Researcher: The target is a DUF982 domain-containing protein from Phyllobacteriaceae, and the binder is a nanobody, with residues counted straight along each chain.

Target sequence: MNRGYFSPPVTVALLIDRVGVYRNVLSAEEAARLLVGYWPKKGRAKRFAAMRACLEVGEGRADAKVARAAFIAAVHEAEIYVKD

Starting nanobody: DVQLVESGGGLVNPGGSLRLSCAASGRTSRIGVMGWFRQAPGKEREFVVAILTMGGGDDAVSLEGRFTISRDNAKNTVYLQINSLRPEDTAVYYCASITPSTTPPAGEEDYVDYWGQGTLVTVSS

Here is the predicted structure of the unmutated complex.
């Protein structure tokens, strides 16, 4: 299974159970778990696109850089704070 | 093709709990995400929760404590546990799946590859 490590990692502030939590997202696999389980309701189109990109990385059919870019686009769509 | 079959809907009292099931059959090896949407009368279908179904083993994700999605990989089945049910949870609940590499049709922002037929949850008042 391809974890799809991000270089560099992406640091995001997520709202989990009404508490802001920073996550240092190291891989497409981790990004996929956040996209499916811990994403805010707004910004669904790029959320789903990023899910697909991360899944393709896990199957070895896409480069982690592609998933990283898609993840960042989903982060911006959802108005999630990105550190640095 | 993939077929999704929901079960477990019904009539329940406020404060009660209900467990919905969605069994996937057919070409299930390529399914990467399974989840639940719901549609209350007169409203648009809305996303509820999803879980990553790629990879081995079983898993669970809880959102706000009332909704927990879990998977049983051996059975290609996901479950939605709904606790502390409220009248506003009354809706048809749809199972949904997303396959890697599927290109969404133009104009489809929340494209889902396969839908179940839906199962009705009614919370009495």

The structures and the gains or losses in binding discussed here are all a computer model's forecasts; none has been observed in an experiment.

Researcher: The first round joins L52A in CDR2 to D110E in CDR3. How does the pair fare against the starting design?

Modeller: Predicted affinity is lower, so the starting design remains the parent. There, L52 rests against A32 and R33 of the target, while D110 has no lasting contact. The model doesn't settle on a placement for the variant, so its new contacts can't be read. Alanine is much smaller than leucine and probably fills less of the space beside A32, though the two mutations aren't separated.

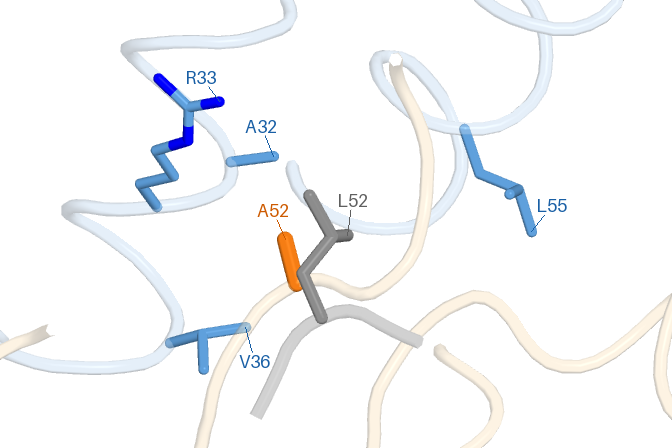
L52A in close-up, with the old side chain gray, the new one orange and target residues A32, R33, V36 and L55 blue. In every panel, a dashed line is a polar contact in that particular model; the text follows the consensus of the predictions, so the two can differ.

Researcher: What about A50S + I98Y, one mutation in CDR2 and one in CDR3?

Modeller: This is a poorer predicted binder, and the parent stays. In the parent, A50 only grazes V36 and G37, whereas I98 lies against F48 and R52. The variant's own position is uncertain. One possible reason is that tyrosine, larger and more polar than isoleucine, suits the spot by F48 less well, but A50S could also contribute.

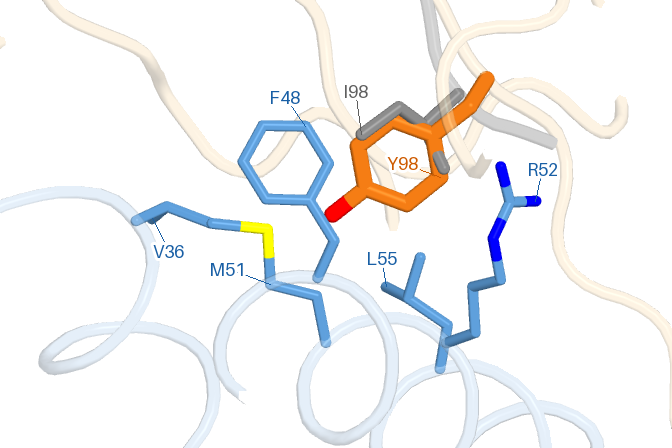
I98Y laid onto the earlier design's pose, with target residues V36, F48, M51, R52 and L55.

Researcher: The next round has V33F in CDR1 and D113L in CDR3. Where does that leave the prediction?

Modeller: Predicted affinity drops, and neither mutation is kept. V33 sits against V36 and L55 in the parent, and D113 forms a salt bridge with R52. No reliable arrangement emerges for the variant. Leucine has no charge to offer R52, which may explain part of the loss; what the larger phenylalanine does at 33 can't be told from this pair.

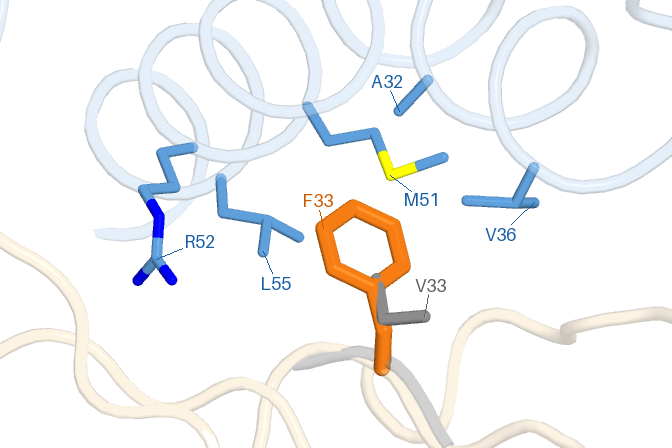
V33F laid onto the earlier design's pose, with target residues A32, V36, M51, R52 and L55.

Researcher: Now three together: A50V in CDR2, with P104N and V112E in CDR3.

Modeller: The triple mutant is a poorer predicted binder, so the parent is unchanged. Of the three original residues, only A50 comes near the target, lightly touching V36 and G37. P104 and V112 make no lasting contact. With the variant's placement unresolved, the contacts don't explain the result or show which mutation matters.

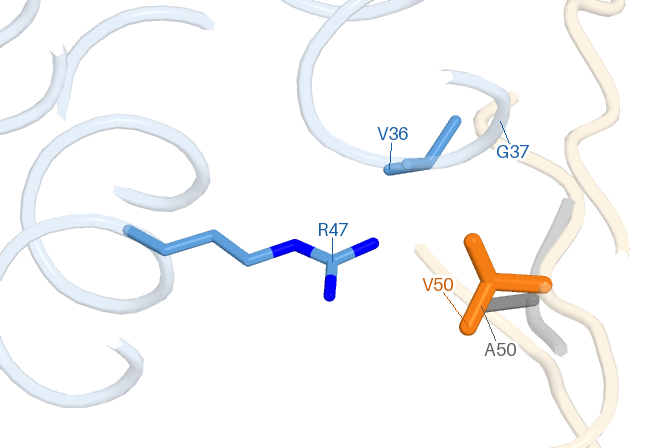
A50V laid onto the earlier design's pose, with target residues V36, G37 and R47.

Researcher: I51W + M54W puts two tryptophans into CDR2. What does the model say?

Modeller: It predicts weaker binding, and the parent holds. I51 brushes V36 there, and M54 rests against L55. The model gives no dependable view of where the tryptophans go. Both are much bulkier than the residues they replace, so crowding is a plausible cause, without any way to divide the blame.

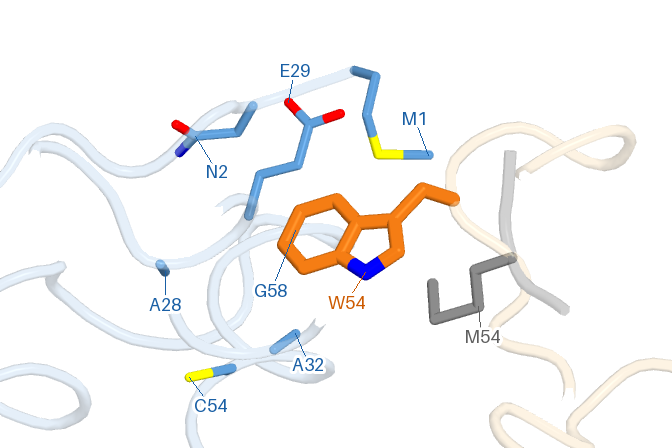
M54W in close-up, with target residues M1, N2, A28, E29, A32, C54 and G58.

Researcher: And T99W + T102A, both in CDR3?

Modeller: Predicted affinity is essentially unchanged, and the parent is retained. Its T99 makes a backbone hydrogen bond to R52. In the variant, W99 lies against L55 instead, and A102 gains a light touch on R52. Elsewhere, P100 loses its contact with E59 and S101 its backbone hydrogen bond to E56. The new greasy contact may roughly offset those losses.

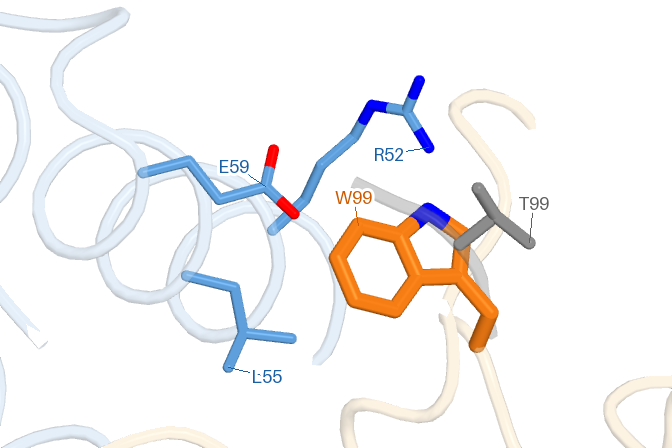
T99W in close-up, with target residues R52, L55 and E59.

Researcher: I98K + E109S changes two CDR3 positions. Does the prediction move?

Modeller: It does: predicted affinity is lower, and both mutations are dropped. I98 lies against F48 and R52 in the parent, while E109 has no settled partner. The variant can't be placed with confidence. Lysine would bring a positive charge towards the equally positive R52, a likely handicap, although E109S isn't tested apart from it.

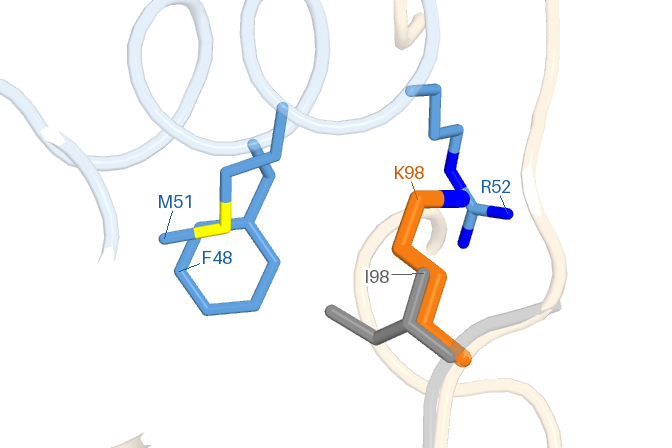
I98K laid onto the earlier design's pose, with target residues F48, M51 and R52.

Researcher: Back in CDR2, how does L52V + M54S do?

Modeller: It is a poorer predicted binder than the parent, which stays in place. L52 contacts A32 and R33 there, and M54 contacts L55. The variant's contacts are not resolved. Both replacements are smaller, and serine is also polar, so a loss of greasy surface would fit the result.

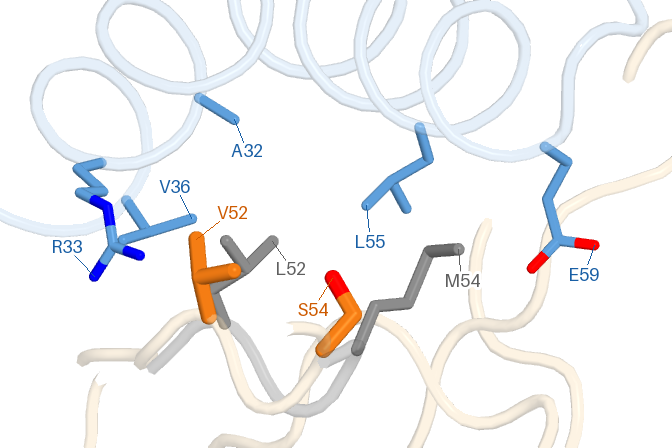
L52V and M54S in close-up, with target residues A32, R33, V36, L55 and E59.

Researcher: M54K + G55S also falls in CDR2. What happens?

Modeller: Predicted affinity is higher, and this double mutant becomes the parent. M54 had rested against L55; K54 instead forms a salt bridge with E59. S55 lightly touches M1 and E29, where G55 touched only M1. L52 also reaches V36, D58 gains a hydrogen bond to Y38, and E108 a salt bridge with R44. Lysine's charge is a natural match for E59 and may well help, but this round alone doesn't isolate it from G55S.

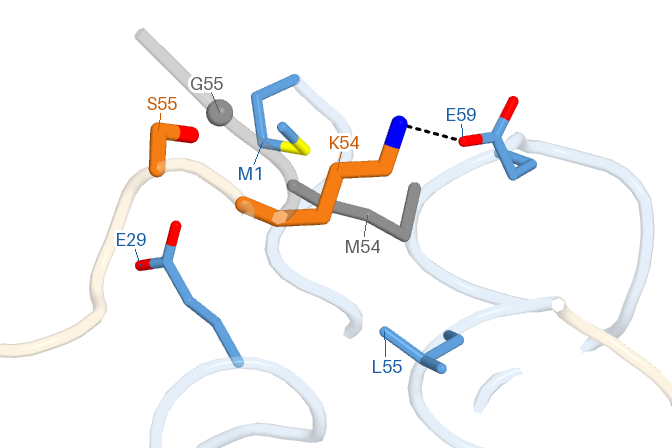
M54K and G55S in close-up, with target residues M1, E29, L55 and E59.

Researcher: With K54 and S55 now in the parent, what does S55G + G57I do?

Modeller: The prediction is about level, so the parent keeps S55 and G57. Returning 55 to glycine removes the slight touch on E29 and leaves the one on M1. I57 grazes R33, where G57 had no lasting contact, and V33 comes to rest against L55. These are small changes, in keeping with a flat result. They also hint that S55 matters little to the previous gain, though G57I could be masking a small effect.

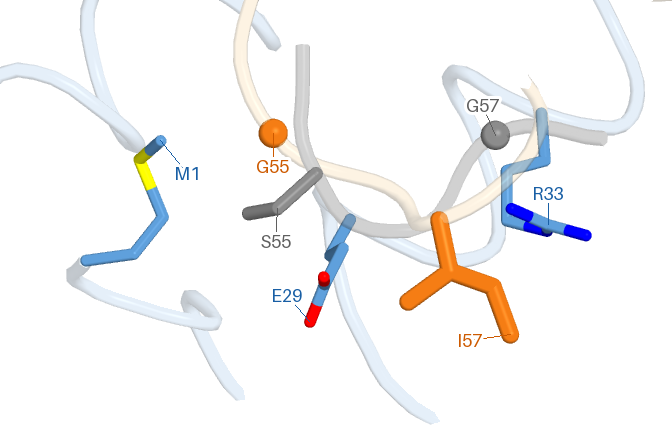
S55G and G57I in close-up, with target residues M1, E29 and R33.

Researcher: The following round spans two loops: G57Y in CDR2, P100L + S101G in CDR3.

Modeller: This is a much better predicted binder, and all three mutations are carried forward. G57 had no settled contact; Y57 lies against M1, E29, A32, R33 and L55. L100 touches R52, L55 and E56, where P100 touched L55, E56 and E59. S101 had a hydrogen bond to R52, while G101 makes one from its backbone to E56. L52 gains A32 and L55, and P104 gains R52.

There are losses too: V33 leaves V36, D58 its hydrogen bond to Y38, and E108 its salt bridge with R44. The broad new surface of tyrosine is the most visible addition and may drive much of the gain, but the three mutations aren't separated.

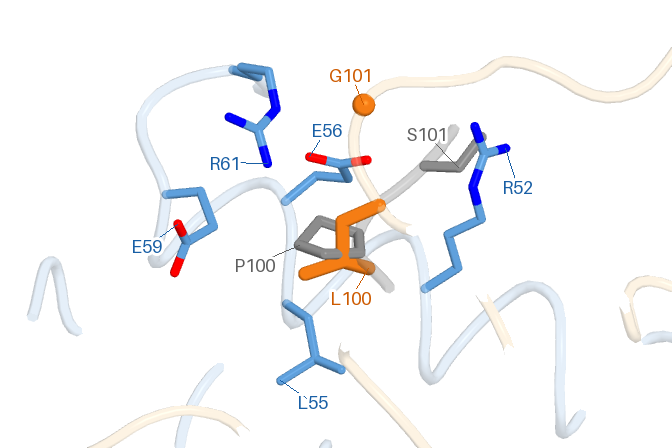
P100L and S101G in close-up, with target residues R52, L55, E56, E59 and R61.

Researcher: Staying in CDR3, what of L100M + P104R + E109D?

Modeller: Predicted affinity is much lower, and the parent keeps L100, P104 and E109. M100 rests against L55 and E59, giving up R52 and E56. R104 still lies along R52, but now sets one positive charge beside another. D109 grazes A45 just as E109 did, and K54 loses its salt bridge with E59. The clash of like charges at R52 is a reasonable suspect, not a proven one.

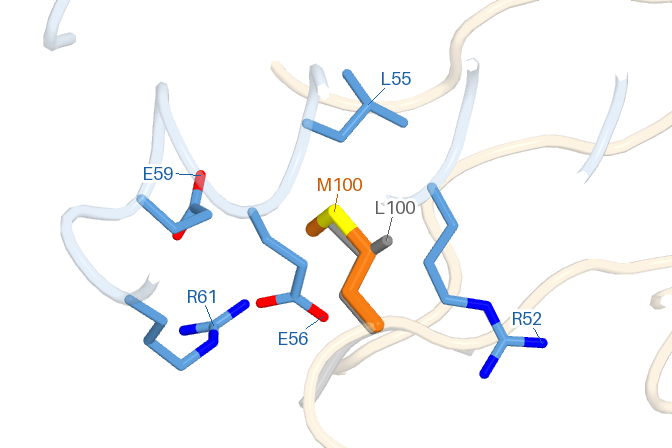
L100M in close-up, with target residues R52, L55, E56, E59 and R61.

Researcher: V33I in CDR1 comes with L52F in CDR2. Both positions have been changed before, so how do these versions compare with the parent?

Modeller: They make a much better predicted binder, and the parent now carries both. V33 had only brushed M51 and L55; I33 rests firmly against them. F52 keeps L52's contacts with A32, V36 and L55 and adds M51. V61 also gains V36.

Some contacts are given up. K54 still lies against E59 but no longer forms a salt bridge with it, Y57 leaves E29 and R33, and E64 comes close to D17, which has the same charge. The fuller greasy contact around M51 and L55 probably outweighs this, with the credit shared between the two mutations.

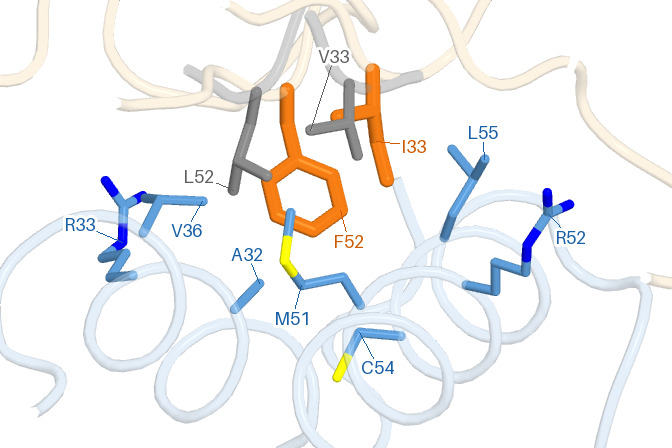
L52F and V33I in close-up, with target residues A32, R33, V36, M51, R52, C54 and L55.

Researcher: And A50L + D58W, both in CDR2?

Modeller: Predicted affinity falls a long way, so the parent stays. Its A50 slightly touches V36 and M51, and D58 has a salt bridge with R33. The variant's placement is too uncertain to read. Tryptophan carries no charge to pair with R33, which may account for some of the fall, though the larger leucine at 50 could matter as well.

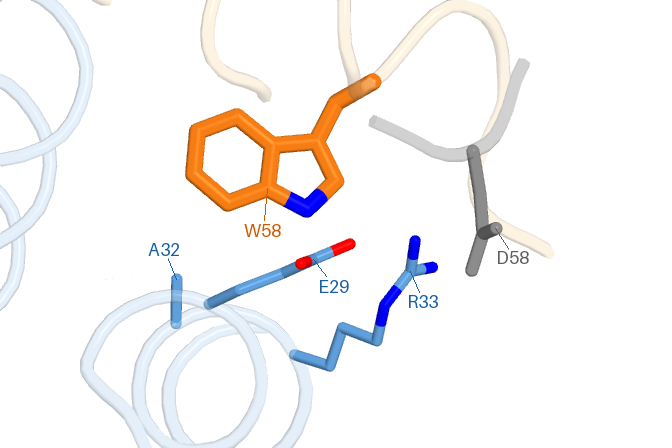
D58W in close-up, with target residues E29, A32 and R33.

Researcher: G101N + T102D + D110G alters three CDR3 positions at once. What is the effect?

Modeller: It is a much poorer predicted binder, and none of the three is kept. The nanobody shifts on the target. G101's backbone hydrogen bond to E56 disappears, and T102 gives up hydrogen bonds to R52 from both backbone and side chain; N101 and D102 merely skim R52. D110 had touched R44, A45 and F48 and formed a salt bridge with R44, while G110 reaches nothing lasting.

Y57 gains a hydrogen bond to the backbone of C54, and I98 swaps R52 for F48. Losing the charge pair with R44 is a likely part of the damage, but the shift and the other mutations blur the cause.

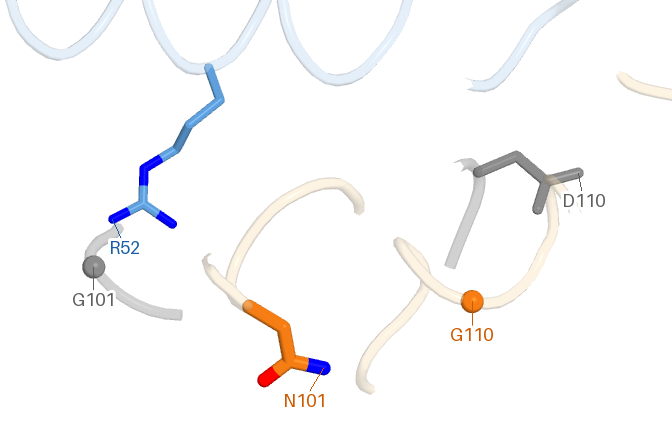
D110G and G101N, the old binder laid onto the new pose, with target residue R52.

Researcher: What does R30G in CDR1 do alongside E109G in CDR3?

Modeller: Predicted affinity is much lower again, and the parent is unchanged. R30 sits near R61, which has the same charge, and G30 has no lasting contact. E109 rests against A45 and K46 and forms a salt bridge with K46; G109 only skims A45, F48 and A49. The lost salt bridge is the likelier cause, since removing R30 also removes a repulsion, but the round doesn't prove it.

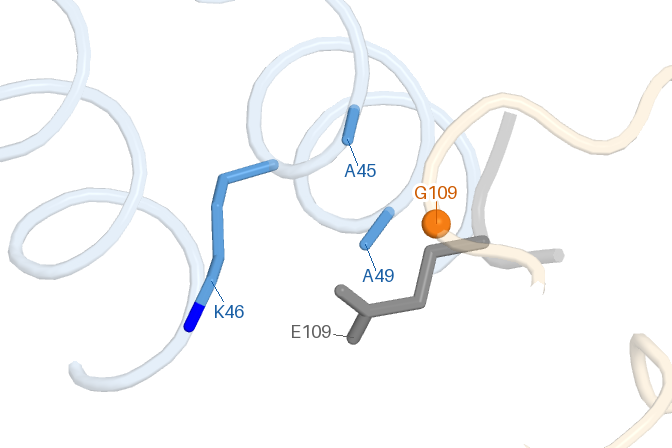
E109G in close-up, with target residues A45, K46 and A49.

Researcher: Then L100K + G101K, two lysines side by side in CDR3?

Modeller: The pair is a poorer predicted binder, so the parent stands. L100 lies against L55, E56, E59 and R61; K100 just grazes R52. G101's backbone hydrogen bond to E56 is lost, and K101 finds no steady partner. The pose shifts, T102 loses its backbone hydrogen bond to R52, and I98 moves from R52 to F48. Y111 picks up A45 and F48. Swapping a greasy leucine for a charged lysine probably costs contact with L55, though G101K is tied up in the same result.

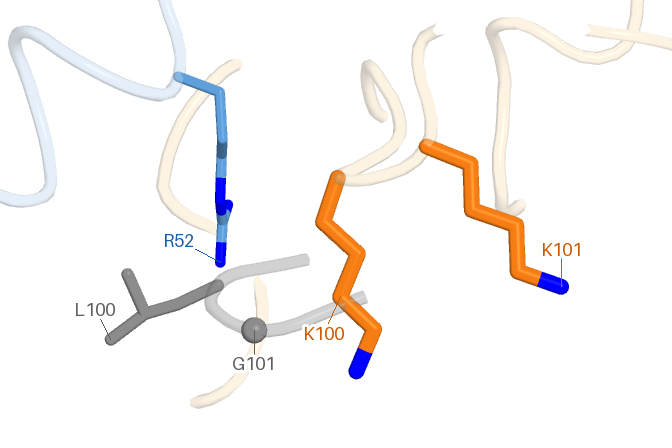
L100K and G101K, the old binder laid onto the new pose, with target residue R52.

Researcher: Which design comes out on top overall?

Modeller: The parent set by V33I + L52F, which also carries M54K, G55S, G57Y, P100L and S101G. It is a much better predicted binder than the starting design.

Final nanobody: DVQLVESGGGLVNPGGSLRLSCAASGRTSRIGIMGWFRQAPGKEREFVVAIFTKSGYDDAVSLEGRFTISRDNAKNTVYLQINSLRPEDTAVYYCASITLGTTPPAGEEDYVDYWGQGTLVTVSS

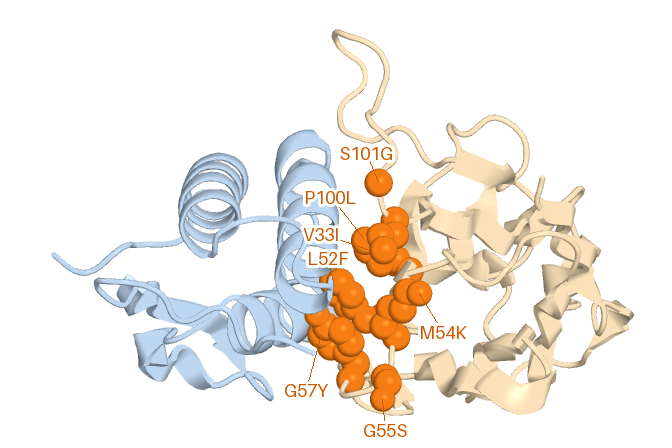
The whole final complex, with the target pale blue, the binder pale orange and the side chains that differ from the start shown as orange spheres.

Researcher: So what does this target want from a binder?

Modeller: The predictions favor a greasy centre ringed by matched charges. Around A32, V36, M51 and L55, they favor isoleucine at 33 and phenylalanine at 52. Alanine and valine at 52 both appear in poorer rounds, as does phenylalanine at 33, so size has to suit each position. Tyrosine at 57 adds a broad aromatic surface, and leucine at 100 covers L55; methionine and lysine at 100 both come with losses.

At the edges, charge matters. D58 pairs with R33, D110 with R44, E109 with K46 and D113 with R52, and the rounds that remove these acids all do worse, always with other mutations present. Lysine at 54, facing E59, belongs to a favorable round, while tryptophan and serine there do not. Its salt bridge is later lost without harm to the prediction, so nearness to E59 may be enough.

Some positions look best left alone. A50 fares poorly as serine, valine or leucine, and I98 as tyrosine or lysine, though never tested singly. Glycine at 101 allows a backbone hydrogen bond to E56 that asparagine and lysine lose. Position 99 seems more forgiving, since tryptophan there, paired with T102A, leaves the prediction level.

The main thing to avoid is more positive charge beside R52, as with arginine at 104 or lysine at 98. Single mutations would be the way to settle which member of each group matters.